# Redesigning a minibinder against acetoacetate decarboxylase

The target is a bacterial acetoacetate decarboxylase, with the sequence: MPDSAFGSPPPIPDAPWHLRGEAVAMLAAPFTLRLLVRYTQSPVGPYDEHALATLTKRGPHVFQMSVNLETSRIGGRTIWGFPKTLESLAWVSNGSRITFRRQSQRFHIRPFGPTFPLSLPFWTAQQKGDEWVRVPGHIKARARLAWRGPQLALALEAFDMEIKQPQ

The starting binder is an 89-residue helical protein: MTLEEQKELFLKGNNPISQFKAIIANYVKKNPGAVAEGFKEDLEEAEEEGGEEGKKEAEEVAEDFEEVAKQVEEVLKLIDEAEEAAKKQ

In silico complex, binder last:
Amino acid sequence: MPDSAFGSPPPIPDAPWHLRGEAVAMLAAPFTLRLLVRYTQSPVGPYDEHALATLTKRGPHVFQMSVNLETSRIGGRTIWGFPKTLESLAWVSNGSRITFRRQSQRFHIRPFGPTFPLSLPFWTAQQKGDEWVRVPGHIKARARLAWRGPQLALALEAFDMEIKQPQ
Amino acid sequence: MTLEEQKELFLKGNNPISQFKAIIANYVKKNPGAVAEGFKEDLEEAEEEGGEEGKKEAEEVAEDFEEVAKQVEEVLKLIDEAEEAAKKQ
């Protein structure tokens, strides 16, 4: 609040959000994705994110999500119904290797091989209050294979992502 | 929801989990040996460390490779099943 006289923090921007960063996608179970994300640019500034998404009768659904930036937590919950909580997260790069840290959990990611381009639409089903909505998006990236211990993964470098207005 | 019910939804496609597995399958099919080559590099690094730490790391890399190879095989099988299911519609 001390910056109110010189420029209030901007309000949380409406959808769509355009985001850039790096990410790792891996399986947490046969039909459940874990996402580790470092957003280097977003409408609310840079932040890190952990998410779990699985298949449900309503479609793909993010059922757990944490971020290390309060404005992202608020925006994600109010705009799209993402179940964002606040958590201490860290993304550390050492050469091509990535360490992603949550509270007591660490992920050591080993990317390998050549990169390839990726351009995909996606969507998830999320619950806003009592209403289920569809959250559409699109991501472009350079990708390559990676692994996290015994888990096969994709590392996404320099992604450009749009998360669109919920429907 | 059971794993079998999730598999039925997966076979219908149009979701991020199907996309993830399809990306892996396409890459592996176009670049045979790339996964094994990546593990060779990690194994060499662990063996170069030497001593008890390097030995432990090398064992972990080998166990990880075995499990990742199984996941690749499962992904390839599931994607083949999905493609066959789409042809029968």
């Amino acid at each position: 609040m001390p910056d109110s006289a010189f420029g209030s923090p901007p309000p949380i921007p409406d959808a769509p959000w355009h985001l850039r960063g790096e990410a790792v996608a891996m399986l947490a179970a046969p039909f459940t994705l874990r996402l580790l994300v470092r957003y280097t640019q977003s409408p609310v500034g840079p932040y890190d994110e952990h998410a779990l998404a699985t298949l449900t009768k309503r479609g793909p659904h993010v059922f757990q999500m944490s971020v290390n930036l309060e404005t992202s937590r608020i925006g994600g919950r109010t705009i799209w119904g993402f179940p964002k909580t606040l958590e201490s997260l860290a993304w550390v790069s050492n050469g091509s290797r990535i360490t992603f840290r949550r509270q007591s959990q660490r992920f050591h990611i080993r990317p390998f091989g050549p990169t390839f381009p990726l351009s995909l639409p996606f969507w998830t089903a999320q619950q806003k209050g009592d209403e289920w909505v569809r959250v559409p998006g699109h991501i472009k990236a350079r990708a390559r294979l990676a692994w996290r211990g015994p888990q096969l993964a994709l590392a996404l470098e320099a992604f450009d992502m749009e998360i669109k207005q919920p429907q | 929801m059971t794993l079998e019910e999730q598999k039925e939804l997966f076979l219908k496609g149009n979701n991020p989990i199907s996309q993830f597995k399809a990306i892996i399958a396409n890459y592996v099919k176009k670049n045979p040996g790339a996964v094994a080559e990546g593990f060779k590099e990690d194994l060499e690094e662990a063996e170069e460390e030497g001593g008890e730490e390097g030995k432990k790391e090398a064992e972990e890399v080998a166990e990880d490779f075995e499990e990742v190879a199984k996941q690749v095989e499962e992904v390839l099988k599931l994607i083949d099943e999905a493609e066959e299911a789409a042809k029968k519609q």

The site on the target is largely a hydrophobic strand surface, including Leu27, Leu33, Leu55, Leu120, Trp147 and Leu152, with loop residues Phe31 and Pro150 and the basic pair Arg97 and Arg110. All structures and binding effects here are computed, and only experiments could confirm them.

Each candidate is made from, and compared with, the current lead, initially the starting binder. Changed residues belong to the binder, and their contact partners to the target.

## p.Val68Asp

Val68, in helix 4, packs against Pro150, Gln151 and Leu152. With aspartate here, the candidate is predicted to bind much more weakly and is dropped. Asp68 touches only Trp147, while binder Asp64 and Glu67 lose contact with Gly149 and Pro150, respectively. A carboxylate is costly to strip of water and probably suits this nonpolar patch poorly.

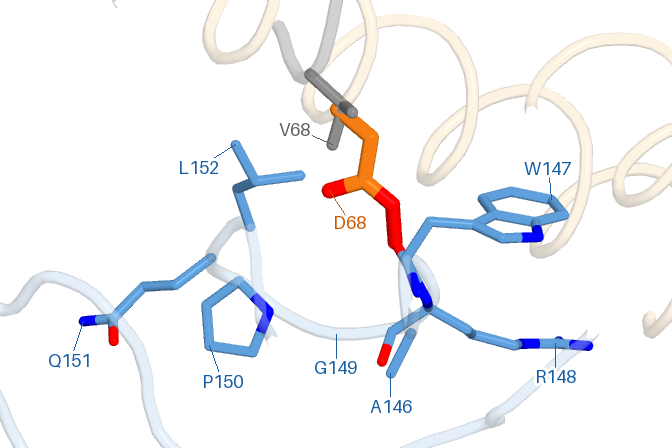
p.Val68Asp beside target Trp147, Pro150, Gln151 and Leu152, with the old side chain gray, the new one orange and target residues blue. The close-ups each come from a single predicted structure, whose polar contacts are dashed; the text goes by what most predictions agree on, which may be fewer bonds.

## p.Ile23Glu

Ile23, in helix 2, lies against Phe116, Leu118 and Leu154. Predicted binding is essentially unchanged, so the lead stays. Glu23 trades those partners for Leu120, and new packing by binder Pro16 on Phe122 and Ile24 on Leu145 may compensate.

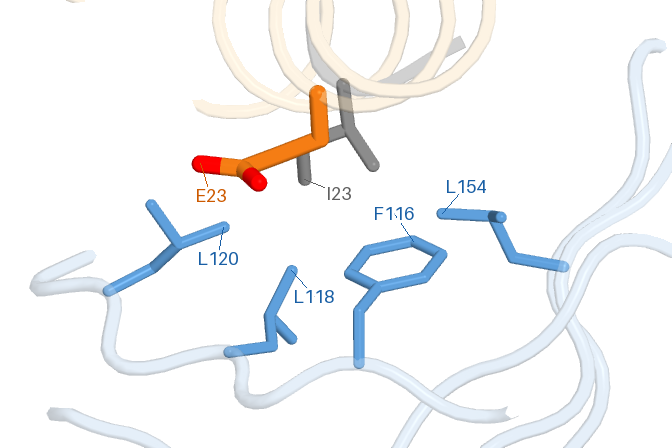
p.Ile23Glu with target Phe116, Leu118, Leu120 and Leu154.

## p.Phe39Val

Phe39, in helix 3, rests on Trp147. The valine candidate is predicted to bind more weakly and is set aside. Val39 still reaches the tryptophan, but its smaller side chain may fill the space less well.

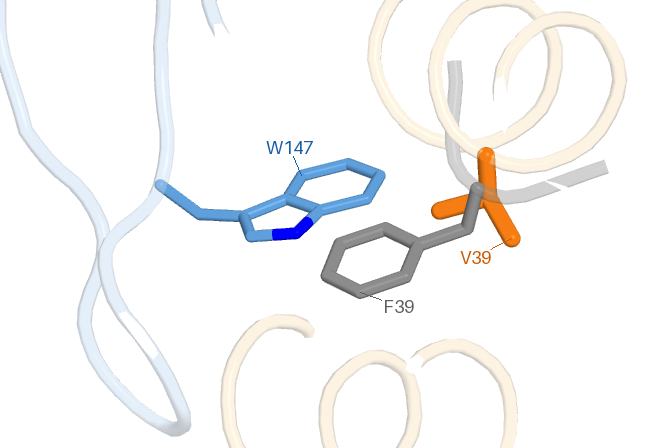
p.Phe39Val next to target Trp147.

## p.Asp42Glu

Asp42, in helix 3, forms salt bridges with Arg97 and Arg110 and touches Trp147. This candidate is predicted to bind more tightly and becomes the current lead. Glu42 keeps Trp147 and both packs against and pairs with Arg110, although the Arg97 bridge is absent in this model. The extra methylene plausibly improves packing while preserving the charge.

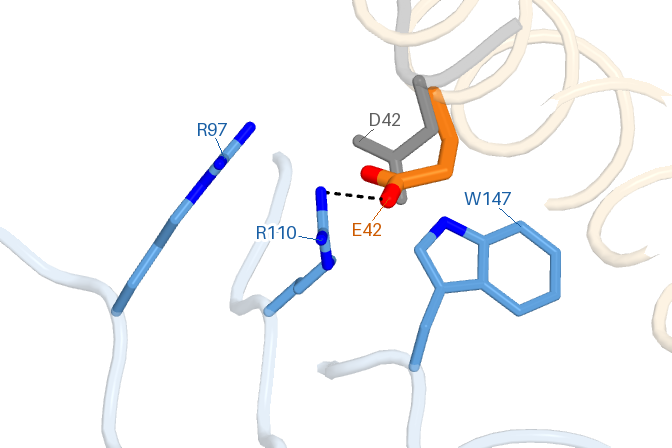
p.Asp42Glu with target Arg97, Arg110 and Trp147.

## p.Asn14Asp

Asn14, in the loop before helix 2, only grazes Trp123. Weaker binding is predicted, and the change is not kept. Asp14 makes a backbone hydrogen bond to Trp123, but binder Leu9 loses Leu55 and binder Glu57 loses its salt bridge with Arg110. The local contacts do not explain the decline.

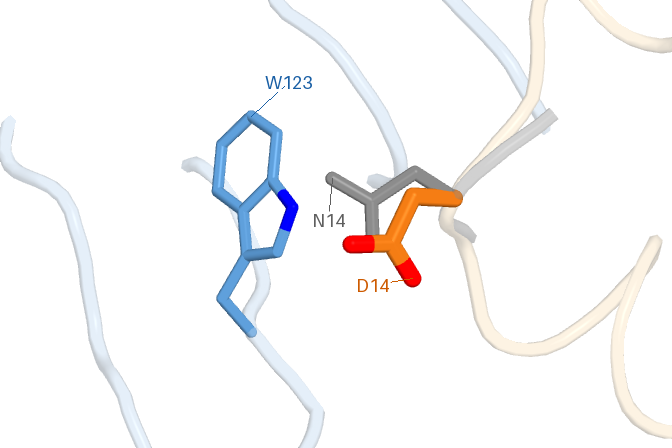
p.Asn14Asp near target Trp123.

## p.Gln19Lys

Gln19, in helix 2, packs on Leu120 and hydrogen-bonds to the Pro121 backbone. Lysine is predicted to weaken binding, so glutamine stays. Lys19 preserves both interactions, though binder Glu57 again loses Arg110. A positive charge may be unwelcome beside this nonpolar strand, but the contacts give no clear answer.

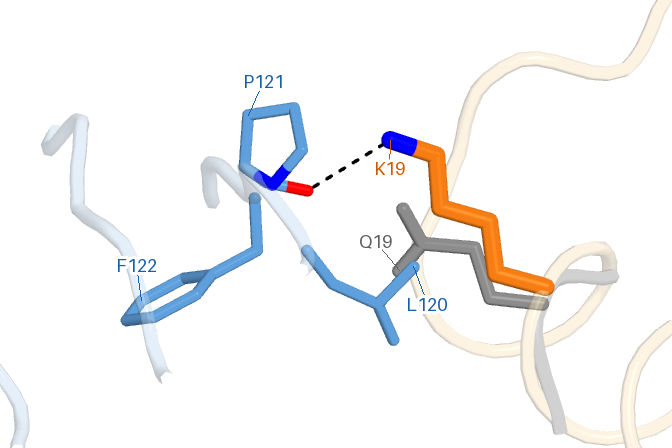
p.Gln19Lys with target Leu120, Pro121 and Phe122.

## p.Glu41Asp and p.Glu45Gln

In helix 3, Glu41 brushes Phe112 and Glu45 forms a salt bridge with Arg97. The candidate is predicted to bind about as well as the current lead, which remains. Asp41 has no lasting contact, and Gln45 hydrogen-bonds to Arg97, suggesting that a neutral polar group can serve here.

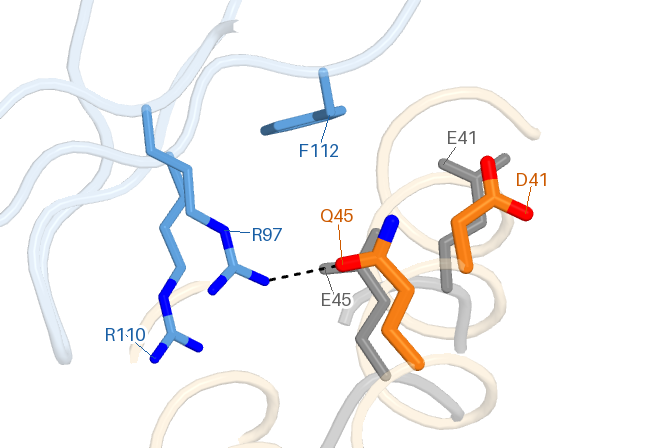
p.Glu41Asp and p.Glu45Gln with target Arg97, Arg110 and Phe112.

## p.Gln6Tyr and p.Gln71Glu

Gln6, in helix 1, touches Phe31 and hydrogen-bonds to Thr54 and the Leu55 backbone. Gln71, in helix 4, hydrogen-bonds to the Leu152 backbone. The pair is predicted to bind far more weakly and is discarded.

Tyr6 packs on Phe31 and Leu55, Glu71 merely skims Leu27, and the glutamines' hydrogen bonds are gone. Binder Leu3 and Lys7 also lose Pro30 and Phe31, respectively. Those bonds may position the helices, though neither change can be blamed individually.

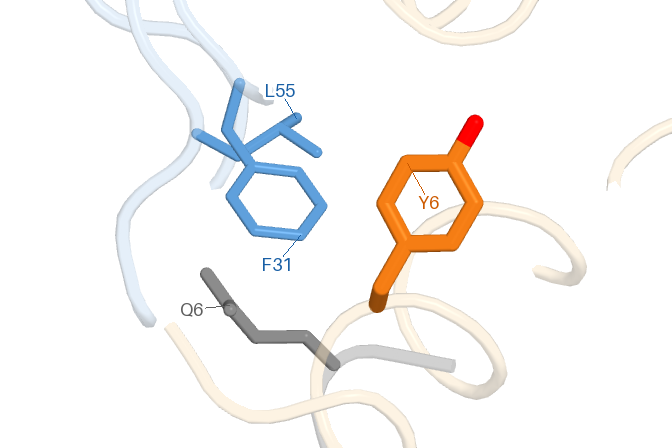
p.Gln6Tyr with target Phe31 and Leu55, the old binder superimposed on the new pose.

## p.Phe39Tyr and p.Val72Thr

Phe39 packs on Trp147, while Val72, in helix 4, scarcely reaches Leu152. Predicted binding hardly moves, and neither change is kept. Tyr39 only grazes Trp147, and Thr72 remains marginal. Binder Val61 and Asp64 now pack on the tryptophan, perhaps making up the difference.

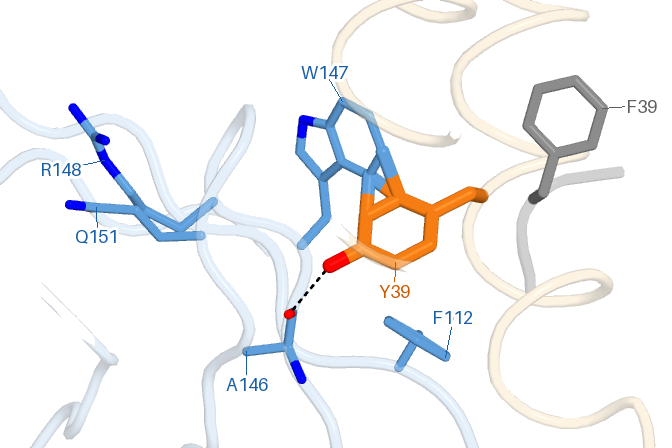
p.Phe39Tyr with target Phe112, Trp147 and Gln151.

## p.Lys21Phe and p.Gly38Glu

Lys21, in helix 2, packs on Leu27 and Phe31 and hydrogen-bonds to the Pro30 backbone. Gly38, in helix 3, lies just within reach of Phe112 and Trp147. Together the changes are predicted to tighten binding, and both join p.Asp42Glu in the current lead.

Phe21 retains only Leu27. Glu38 packs on Phe112 and Trp147 and hydrogen-bonds to the latter. Filling the space beside glycine could help, as could placing a ring against leucine, but their contributions cannot be separated. Binder Glu57 loses Arg110 here too, so that bridge appears dispensable.

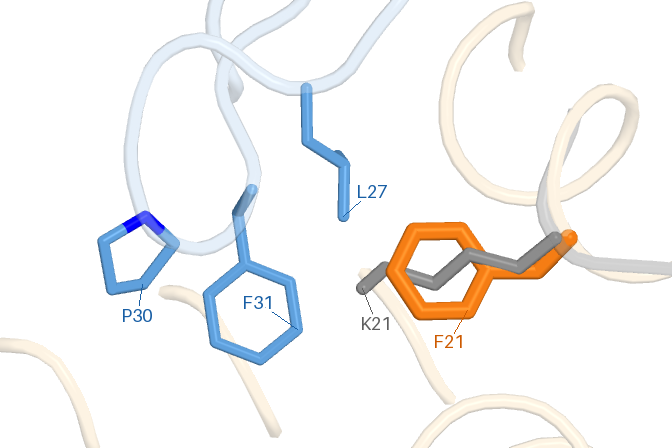
p.Lys21Phe with target Leu27, Pro30 and Phe31.

## p.Val68Ile

Val68 sits against Pro150, Gln151 and Leu152. Isoleucine makes no appreciable difference to predicted binding and is not adopted. Ile68 keeps these partners and adds Trp147, which binder Phe65 also gains and Phe39 loses. Considered alongside the aspartate result, this suggests that nonpolar character matters more than extra bulk.

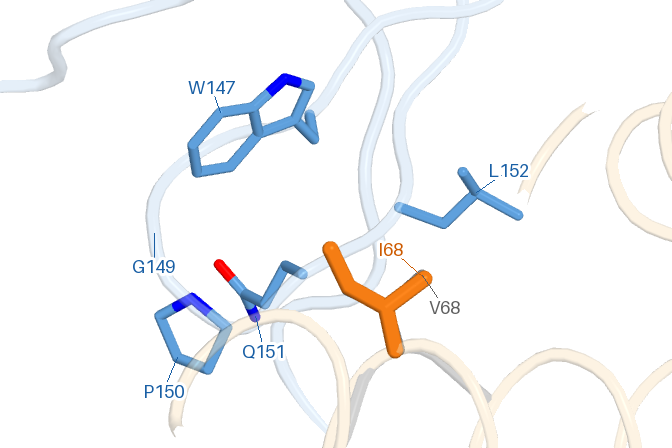
p.Val68Ile with target Trp147, Pro150, Gln151 and Leu152.

## p.Asn15Val

Asn15, just before helix 2, packs on Leu55 and Pro60. The candidate is predicted to bind much more weakly, and asparagine stays. Val15 keeps Leu55 but loses Pro60. Asparagine often caps a helix, so the branched valine may also disturb the loop's shape.

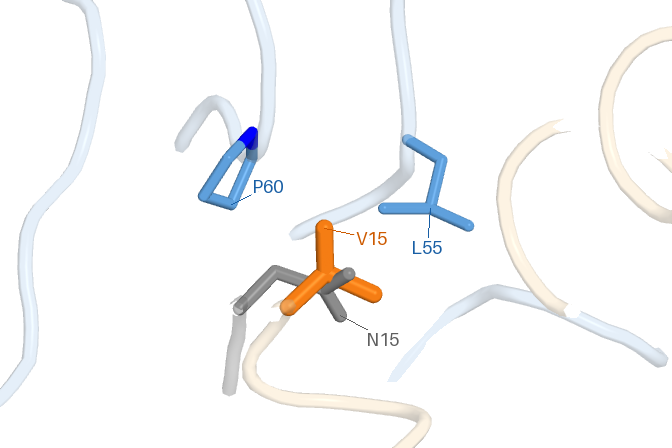
p.Asn15Val with target Leu55 and Pro60.

## p.Gln19Leu and p.Leu78Ile

Gln19 contacts Leu120 and the Pro121 backbone, and Leu78, in helix 4, packs on Phe31. A large loss of binding is predicted, so both changes are dropped. Leu19 and Ile78 keep the packing partners, but leucine's side chain cannot hydrogen-bond to Pro121. That loss may contribute, as may isoleucine's different shape.

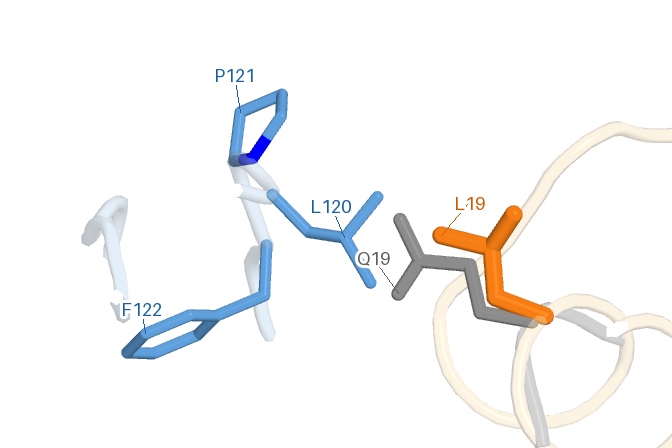
p.Gln19Leu with target Leu120, Pro121 and Phe122.

## p.Asn14Asp and p.Glu38Gln

In the current lead, Asn14 makes a backbone hydrogen bond to Trp123, and Glu38 engages Phe112 and Trp147. This candidate is predicted to bind comparably and does not replace it. Asp14 only brushes Trp123, while Gln38 keeps Phe112 alone. The Trp147 hydrogen bond therefore seems inessential, and the earlier cost of Asp14 may depend on its context.

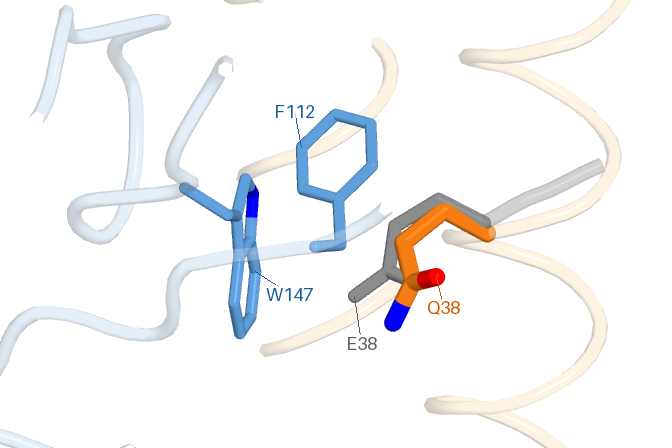
p.Glu38Gln with target Phe112 and Trp147.

## p.Lys7Pro and p.Glu42Leu

Lys7, in helix 1, packs on Phe31. Glu42 touches Trp147 and, in this lead, pairs with both Arg97 and Arg110. The candidate is predicted to bind far more weakly and is rejected.

Pro7 makes no stable contact, and binder Leu3 and Gln6 lose their packing on Pro30 and Phe31, respectively. Leu42 keeps Trp147 but cannot form salt bridges. Proline distorting the helix, the missing charge, or both could be responsible.

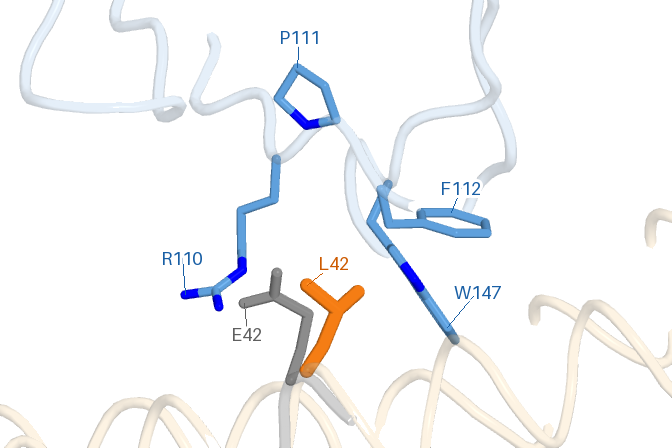
p.Glu42Leu with target Arg110, Phe112 and Trp147, the old binder superimposed on the new pose.

## p.Glu67Val

Glu67, in helix 4, packs on Pro150. With valine, the binder is predicted to hold more weakly, so the lead stands. Val67 still touches Pro150, but binder Val68 loses Gln151 and Gln19 loses its hydrogen bond to Pro121. Valine's lower helix propensity may shift the fit, though the cause is uncertain.

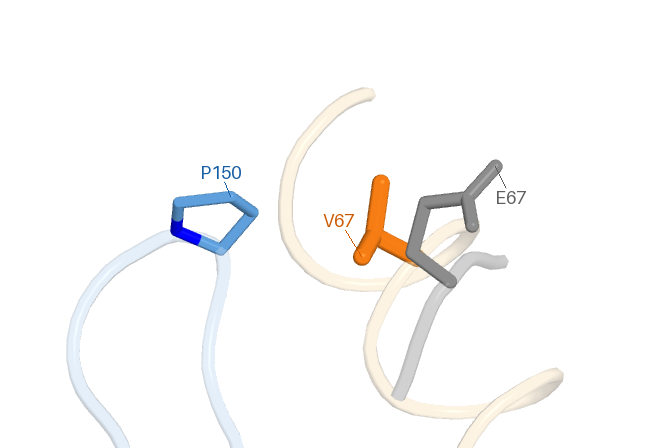
p.Glu67Val beside target Pro150.

## The resulting design

The best design carries p.Lys21Phe, p.Gly38Glu and p.Asp42Glu. It is predicted to bind much more tightly than the starting binder, with a confidently modelled interface.

Its sequence is: MTLEEQKELFLKGNNPISQFFAIIANYVKKNPGAVAEEFKEELEEAEEEGGEEGKKEAEEVAEDFEEVAKQVEEVLKLIDEAEEAAKKQ

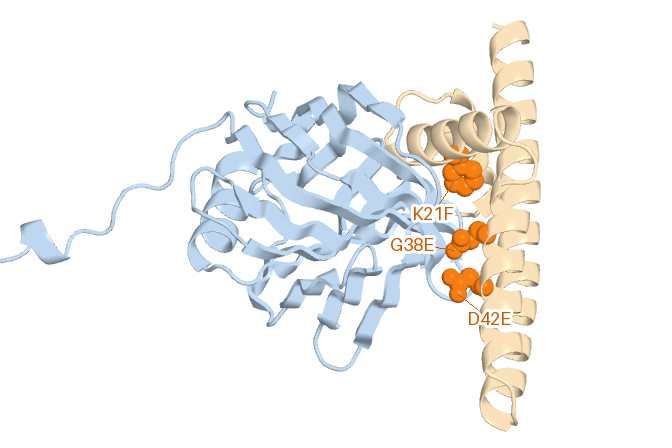
The final complex, with the target pale blue, the binder pale orange and side chains that differ from the start as orange spheres.

## What the target asks of a binder

The predictions favor a nonpolar center, with binder Ile17 and Phe20 covering the target surface around Leu27, Leu33 and Leu55, although neither was varied. They also favor valine or isoleucine at binder position 68, against Pro150 through Leu152, and an aromatic residue at 39, near Trp147. Glutamate is preferred to aspartate at 42, facing the arginines. Phe21 and Glu38 are favored as a pair.

Around this center, the models support keeping binder Asn15, Gln19 and Glu67, and, on evidence from paired changes only, Gln6 and Gln71 with their hydrogen bonds to the target backbone. Positions 23, 41, 45 and 72 appear more forgiving.

The predictions argue against aspartate at 68, lysine at 19 and valine at 15, 39 or 67. They also counsel caution with proline in helix 1 and with exchanging hydrogen-bonding or salt-bridging side chains for hydrophobic ones, even on so nonpolar a target surface.